Interviewer: A tryptophan marks the far edge of this site, where a helix gives way to the target's tail. The target is an HPt domain-containing protein from Penicillium: MANEQFESRIKRNFDIVIFSQLLGTDHEENRLNSYLTLYAHISNASQAIDEMKGALCNNDICQLRSLCDDLRHTSKALGMYRISESCEDILIKSTKMDQKNTLRDNEGDAGGLHIDVALAGLEANLASVRATVDTFYAEIWLNSQWDLGD

The starting design is a 93-residue minibinder: NEKKLSKKLQKAADEVAKIVKKARKADANDAEGWKKLFNELKKLKKKAKKQAKKVKDKFLKEKYKALLKLIGFLLWRVAKKLEKAQEKARKAQ

A model of the two together, with the target as the first chain:
């Protein structure tokens, strides 16, 4: 039961090869390295998304793209491929907005709305990663050597 | 230096793991043992807090924050074990 549903949730959020490599950095008796790495990244990703929203509000496309590209790279390195893909989508959409005023109206392009939707998708993907990681480590704390008993 | 702080984080994590290992082997009724483990965790938390304030690298700082949360959870769990051991000792008198 837990193996198949849980494995599906992991695969939906992570490249399983990279995730397994990250777990391989842990000491056999605990999962502290993977735990600290994943939660630190989740926190940084949350902050980056907030900064990206701010950059979009200020029409600072350069800052938006810089934050997004950094998040794409670091997330891909941890196997969070859906987050990386969301970042790539935002980079593509922001290229159209970075093109100076060659498009006068919303003719076939609702640029700002598309980036807002893409940011919402990125947030949803991060929330999914957090929920999956929370479940994974909750089982470790309850059913592993980090469980101090009753 | 961020490299030194990263090594100190790893040492702190290793100490947490050692404390948990001791706690898993502890006699549930040994109030003095639980008190010692509580004090070890408390000292470790204080040390890690000082180190975290010196960290400039954003990612390393978040790792310190995550470790401090874990230590806080463990302090709560060990305090519960200590309370139970003290209650049993009072009843045995």
């Amino acid at each position: 039961m837990a193996n198949e549903q849980f494995e599906s949730r992991i695969k939906r959020n992570f490249d399983i090869v990279i995730f397994s490599q990250l777990l391989g950095t842990d000491h056999e008796e605990n999962r502290l390295n993977s735990y600290l790495t994943l939660y630190a990244h989740i926190s940084n990703a949350s902050q980056a998304i907030d900064e990206m929203k701010g950059a979009l509000c200020n029409n600072d496309i350069c800052q938006l793209r810089s934050l997004c590209d950094d998040l794409r790279h670091t997330s891909k390195a941890l196997g969070m491929y859906r987050i990386s893909e969301s970042c790539e989508d935002i980079l593509i959409k922001s290229t159209k907005m970075d093109q100076k005023n060659t498009l006068r109206d919303n003719e076939g392009d609702a640029g700002g709305l598309h980036i807002d939707v893409a940011l919402a998708g990125l947030e949803a993907n991060l929330a999914s990663v957090r929920a999956t990681v929370d479940t994974f480590y909750a089982e470790i704390w309850l059913n592993s050597q980090w469980d101090l008993g009753d | 230096n961020e490299k030194k702080l990263s090594k100190k984080l790893q040492k702190a994590a290793d100490e947490v793991a050692k404390i948990v290992k001791k706690a898993r082997k502890a006699d549930a009724n040994d109030a003095e043992g639980w008190k010692k483990l509580f004090n070890e965790l408390k000292k470790l938390k204080k040390k890690a807090k000082k180190q975290a304030k010196k960290v400039k690298d954003k990612f390393l700082k978040e790792k310190y924050k995550a470790l401090l949360k874990l230590i806080g959870f463990l302090l709560w769990r060990v305090a519960k074990k200590l309370e139970k051991a003290q209650e049993k000792a009072r009843k045995a008198q």

How should we read the outcomes?

Designer: Every structure and every effect on binding is a computational prediction, with nothing measured. Each step mutates the binder and is compared with the parent sequence, the best design so far.

Interviewer: What about Ala13Val/Phe59Trp/Val78Tyr?

Designer: Phe59, in helix 3, rests against the target's Thr37, Ala40 and His41. Ala13, in helix 1, grazes target Leu32, and Val78, in helix 3, grazes target Leu148. The variant ranks far worse, with no reliable pose. Every replacement is larger, so crowding is plausible, but no single mutation can be blamed.

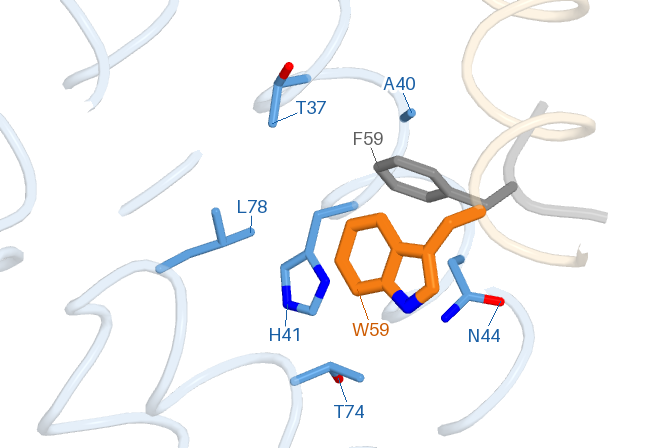
Phe59Trp near target Thr37, Ala40 and His41, with the old side chain gray, the new one orange and target residues blue. These views use one predicted model apiece and draw its polar contacts as dashes; some don't hold up in repeat predictions, and the text doesn't count them.

Interviewer: And Lys63Trp/Lys81Asn?

Designer: Both lie in helix 3. Lys63 leans on target Leu36 and Thr37, and Lys81 hydrogen-bonds to the backbone of target Leu148. Predicted binding is greatly reduced, and the placement becomes uncertain. Tryptophan may be too bulky, or asparagine too short.

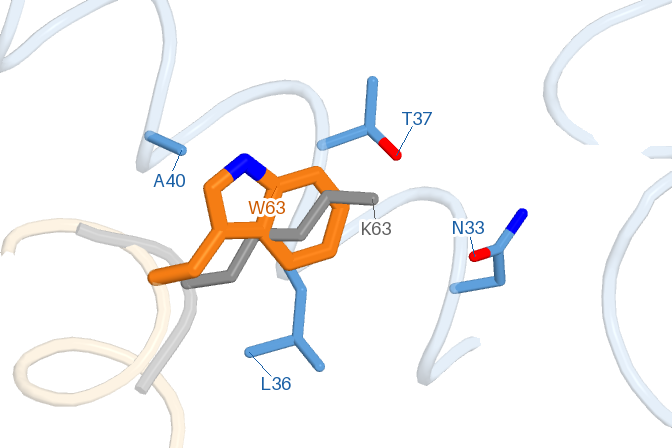
Lys63Trp beside target Asn33, Leu36, Thr37 and Ala40.

Interviewer: What does Phe73Asp do?

Designer: Phe73, in helix 3, has no consistent contact with the target. Predicted binding is essentially unchanged, and the parent sequence stays. Aspartate makes no steady contact either, which probably explains the tolerance, although binder Lys81 gains a hydrogen bond to the backbone of target Gly149.

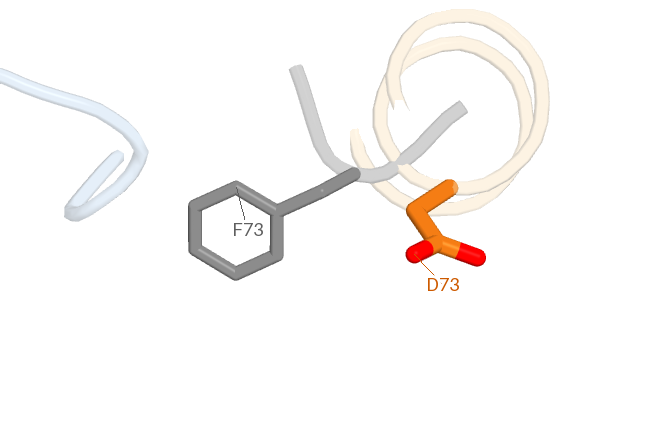
Phe73Asp, with no target residue close enough to draw.

Interviewer: How about Phe59Gln?

Designer: This removes the ring lying on target Thr37, Ala40 and His41. It is predicted to diminish binding, and no dependable pose emerges. A flexible, polar side chain probably covers that patch less well.

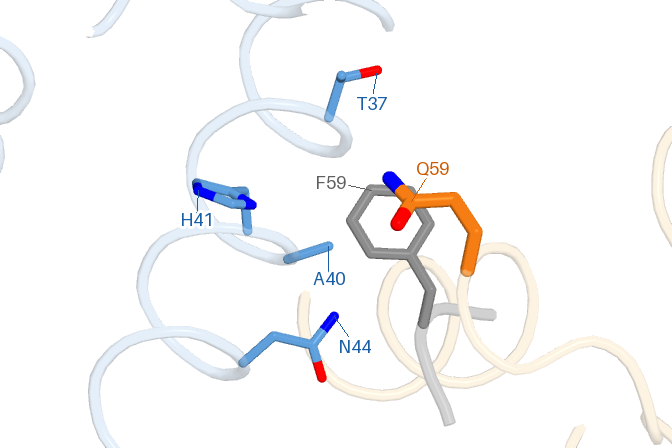
Phe59Gln near target Thr37, Ala40, His41 and Asn44.

Interviewer: And Lys21Ala/Lys58Phe?

Designer: Lys21, in helix 1, forms a salt bridge with target Glu29. Lys58, in helix 3, forms one with target Glu51, touches Asn44 and hydrogen-bonds to Gln47. The pair ranks worse, without a trustworthy pose. Losing the charge pairing may contribute.

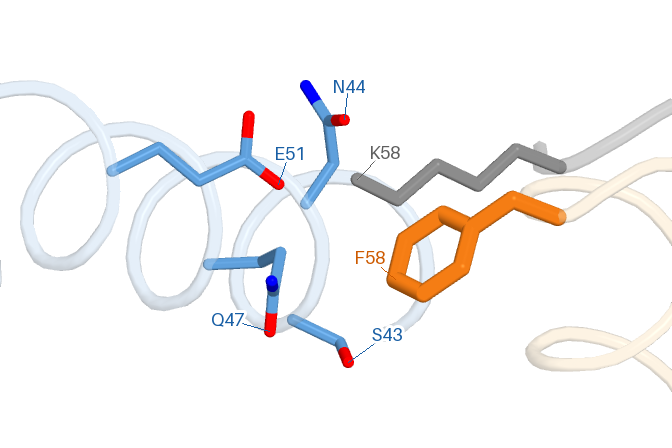
Lys58Phe beside target Ser43, Asn44, Gln47 and Glu51.

Interviewer: What happens with Ala17Val/Lys58Tyr?

Designer: Ala17, in helix 1, only brushes target Asn30, while Lys58 meets target Asn44, Gln47 and Glu51. This variant is predicted to bind worse, and its position is unresolved. That polar patch may prefer lysine to a ring, though neither aromatic is tested alone.

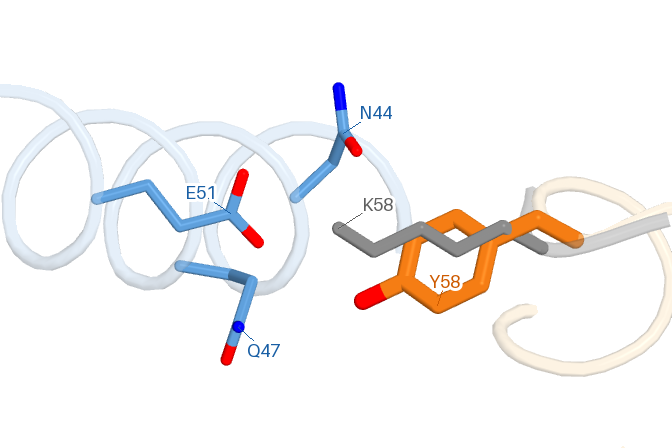
Lys58Tyr beside target Asn44, Gln47 and Glu51.

Interviewer: And Val16Glu/Ala17Ile/Glu62Leu?

Designer: Val16, in helix 1, has no steady target contact, and Ala17 grazes target Asn30. Glu62, in helix 3, lies against target Ala40 and Ser43, hydrogen-bonding to Ser43 and Gln47. Predicted binding is reduced, with no convincing pose. Leucine cannot make those bonds, but the other mutations could matter too.

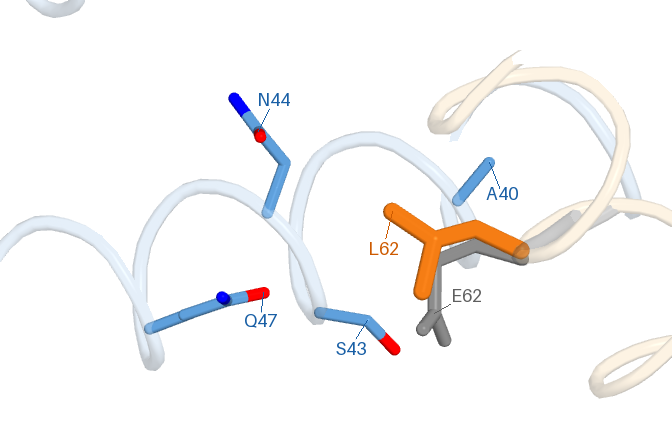
Glu62Leu near target Ala40, Ser43, Asn44 and Gln47.

Interviewer: What about Glu62Asp/Lys81His?

Designer: Glu62 bonds to target Ser43 and Gln47, and Lys81 to the backbone of target Leu148. The combination ranks worse and cannot be placed reliably. Aspartate keeps the charge, but both replacements have less reach and may fall short of their partners.

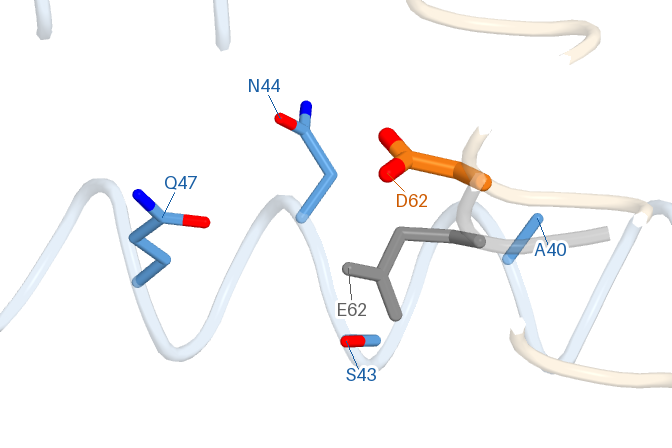
Glu62Asp near target Ala40, Ser43, Asn44 and Gln47.

Interviewer: And Phe59Arg?

Designer: Again the ring on target Thr37, Ala40 and His41 is replaced. The mutation is predicted to diminish binding, leaving the pose uncertain. Taken with the glutamine and tryptophan variants, this suggests the patch suits a nonpolar ring of moderate size.

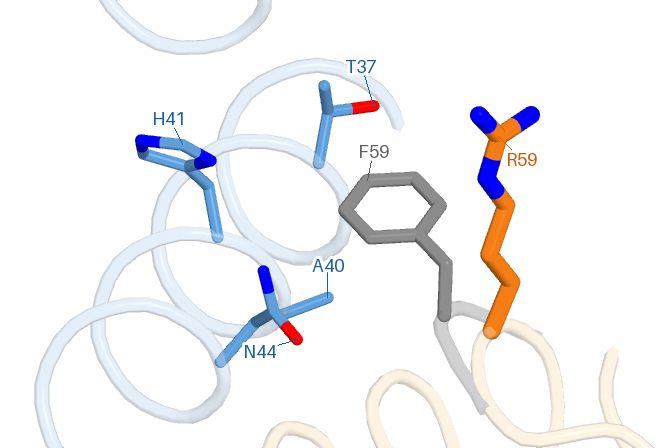
Phe59Arg near target Thr37, Ala40, His41 and Asn44.

Interviewer: How about Ala66Val?

Designer: Ala66, in helix 3, only skims target Tyr35, Leu36 and Tyr39. Predicted binding is greatly improved, and this becomes the parent sequence. Valine nestles against those residues and Ala40, probably filling a hydrophobic hollow that alanine leaves open. Binder Glu62 also gains contact with target Asn44, and binder Arg77 forms a salt bridge with target Asp150.

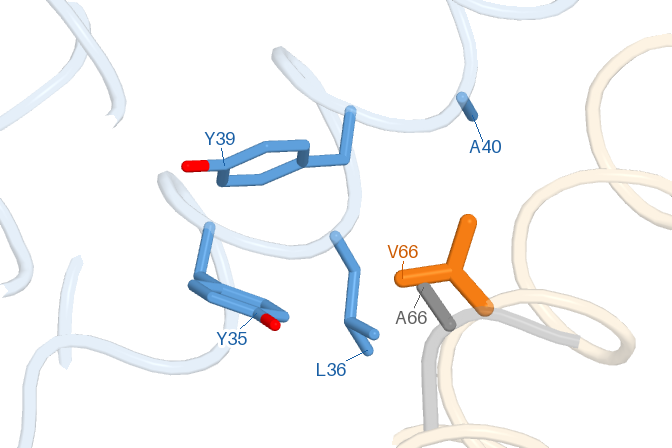
Ala66Val among target Tyr35, Leu36, Tyr39 and Ala40.

Interviewer: What does Ala13Gln/Val20Ala/Ala48Leu do?

Designer: Ala13 now touches target Leu32, and Val20, also in helix 1, touches target Trp146. Ala48, in helix 2, has no steady target contact. The variant ranks better, and all its mutations carry forward. Gln13 spans target Leu32 and Leu36, Ala20 grazes target Gln145, and Leu48 still makes no consistent contact. Binder Ala23, Lys58 and Phe73 pick up target Leu148, Asn44 and Trp146 respectively, while Lys21 loses its salt bridge. The target's tail may settle more closely, but the credit cannot be divided.

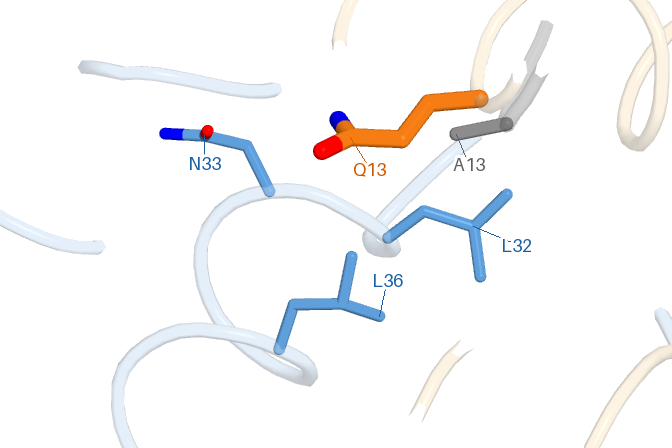
Ala13Gln beside target Leu32, Asn33 and Leu36.

Interviewer: And Gln13Met/Lys63Trp/Leu70Lys?

Designer: Gln13 contacts target Leu32 and Leu36, and Lys63 contacts target Leu36 and Thr37. Leu70, in helix 3, sits against target Tyr35 and Trp146. This design is predicted to bind far worse, with no credible pose. A charge in that hydrophobic spot could be costly, and Lys63Trp, present in an earlier poor variant, is also suspect.

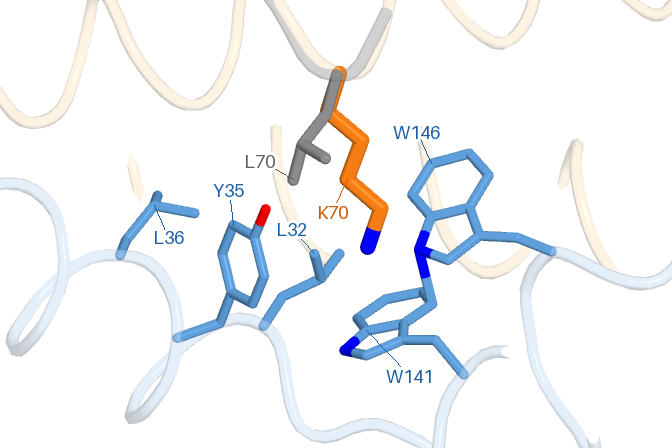
Leu70Lys laid onto the earlier design's pose, near target Leu32, Tyr35, Leu36, Trp141 and Trp146.

Interviewer: What about Leu70Ile?

Designer: This swaps the leucine against target Tyr35 and Trp146 for its isomer. Predicted binding is reduced. Isoleucine keeps Tyr35 but touches Trp141 instead of Trp146, and binder Val66 loses target Ala40. Shape seems to matter here as well as hydrophobicity.

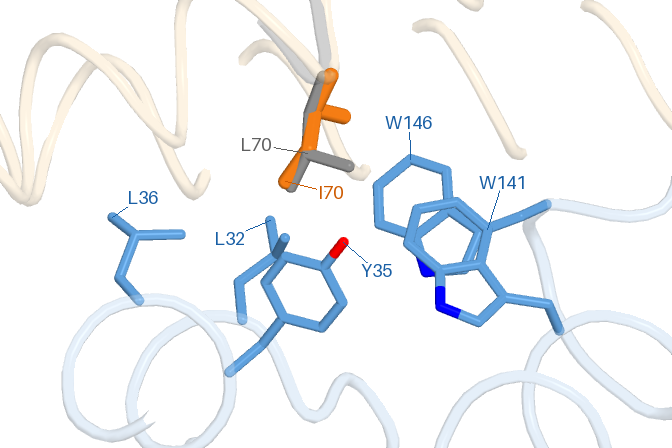
Leu70Ile among target Leu32, Tyr35, Leu36, Trp141 and Trp146.

Interviewer: And Phe73Asp/Arg77Lys?

Designer: Phe73 now rests on target Trp146. Arg77, further along helix 3, hydrogen-bonds to that tryptophan's backbone and touches target Leu148. The pair is predicted to boost binding and joins the parent sequence. Lys77 keeps those interactions, while Asp73 has no steady target contact. Binder Leu70 gains a backbone hydrogen bond to target Trp146, and binder Leu74 meets target Leu148. Smaller side chains may let the tail approach, but Phe73Asp alone was neutral in the starting design, so neither mutation can claim the gain.

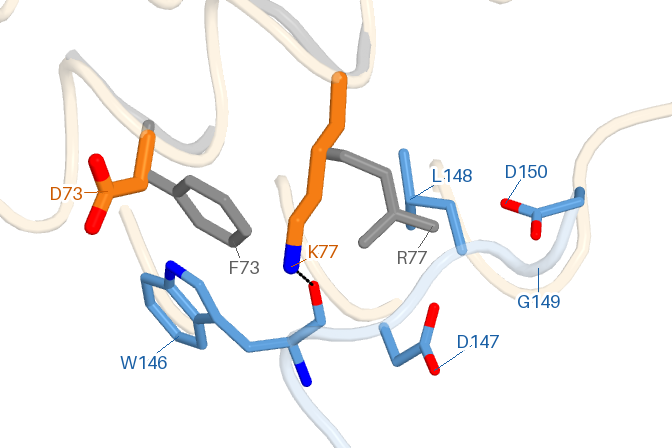
Arg77Lys and Phe73Asp beside target Trp146, Asp147, Leu148, Gly149 and Asp150.

Interviewer: How about Ala17Phe/Glu62Asp/Lys63Leu?

Designer: Ala17 sits against target Asn30, and Lys63 against target Leu36 and Thr37. Glu62 touches target Ala40, Ser43 and Asn44, hydrogen-bonding to Ser43. The variant ranks far worse and has no reliable placement. Crowding at 17 or lost reach at 62 or 63 could each contribute.

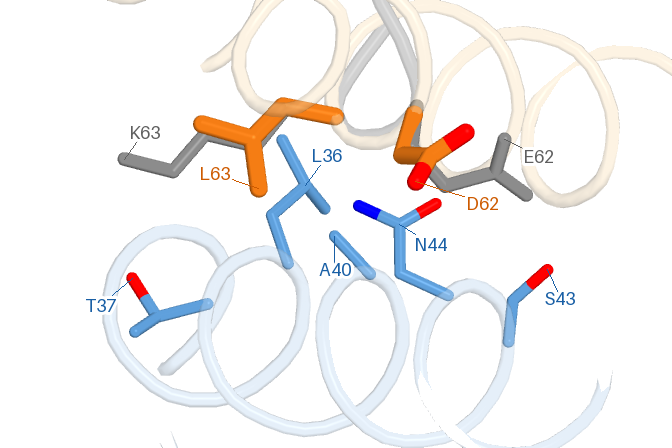
Glu62Asp and Lys63Leu laid onto the earlier design's pose, near target Leu36, Thr37, Ala40, Ser43 and Asn44.

Interviewer: What happens with Ala20Val/Glu62Leu?

Designer: Ala20 now contacts target Trp146, and Glu62 bonds to target Ser43. Together the mutations are predicted to diminish binding. Val20 still touches Trp146, and Leu62 keeps Ala40 and Asn44 but loses Ser43. Neighboring contacts shift too: binder Leu70 leaves target Tyr35 and picks up Trp141, and binder Arg24 trades a bond to target Gln145 for one to the Asp147 backbone. The missing serine bond is a plausible cause, though valine may share the blame.

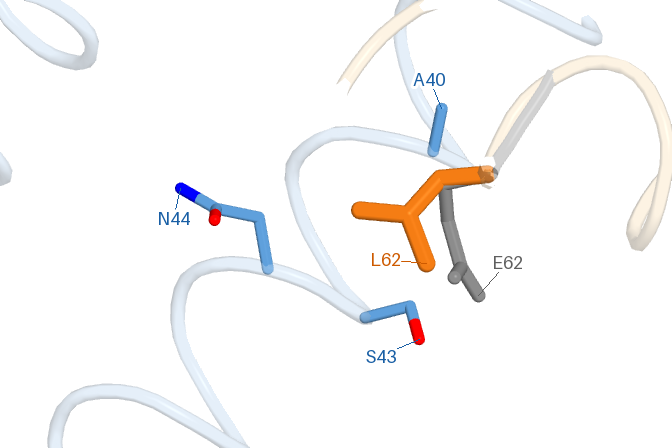
Glu62Leu beside target Ala40, Ser43 and Asn44.

Interviewer: And Glu62Phe?

Designer: It replaces the same glutamate, which lies on target Ala40 and Asn44 and bonds to Ser43. The design is predicted to bind worse. The ring touches those residues and Gln47 but makes no hydrogen bond, while binder Lys58 and Leu67 lose target Asn44 and Leu36 respectively. Extra packing apparently cannot replace a well-placed polar group.

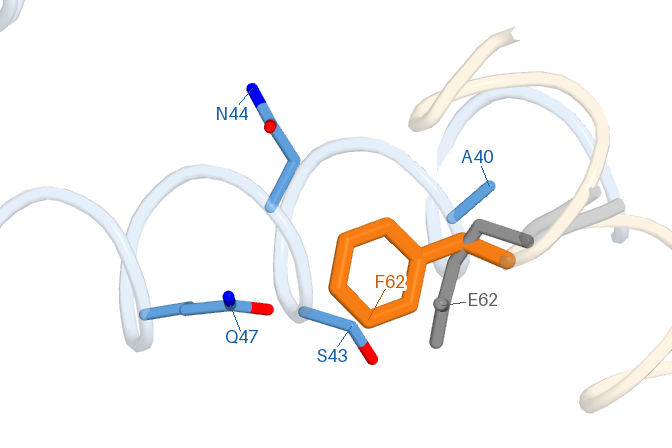
Glu62Phe near target Ala40, Ser43, Asn44 and Gln47.

Interviewer: Which design comes out best overall?

Designer: The one carrying Ala13Gln/Val20Ala/Ala48Leu/Ala66Val/Phe73Asp/Arg77Lys. It ranks far better than the start and has a confidently predicted interface: NEKKLSKKLQKAQDEVAKIAKKARKADANDAEGWKKLFNELKKLKKKLKKQAKKVKDKFLKEKYKVLLKLIGDLLWKVAKKLEKAQEKARKAQ

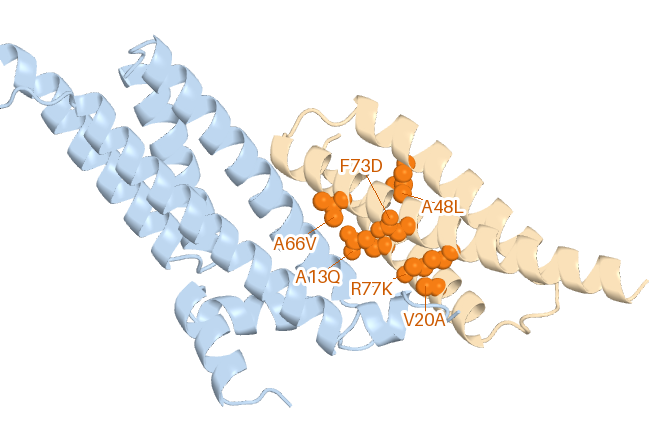
The final complex, with the target pale blue, the binder pale orange and side chains that differ from the start as orange spheres.

Interviewer: So what does this target want from a binder?

Designer: The predictions favor closely fitted hydrophobic side chains along helix 3: valine at 66 against target Tyr35, Leu36 and Tyr39, phenylalanine at 59 over target Thr37, Ala40 and His41, and leucine at 70 against target Tyr35 and Trp146. Beside these, they favor glutamate at 62, long enough to bond with target Ser43.

With less certainty, because these positions change only in combinations, they favor lysines at 58 and 63, glutamine at 13, alanines at 17 and 20, and lysines at 77 and 81 bonding to the backbone around the target's tail, with aspartate at 73.

They disfavor polar replacements at 59, isoleucine at 70 and nonpolar residues at 62. Every variant with added bulk at 17 or an aromatic ring at 58 or 63 also ranks worse, so new bulk looks most useful where it fills an existing gap, as valine appears to at 66.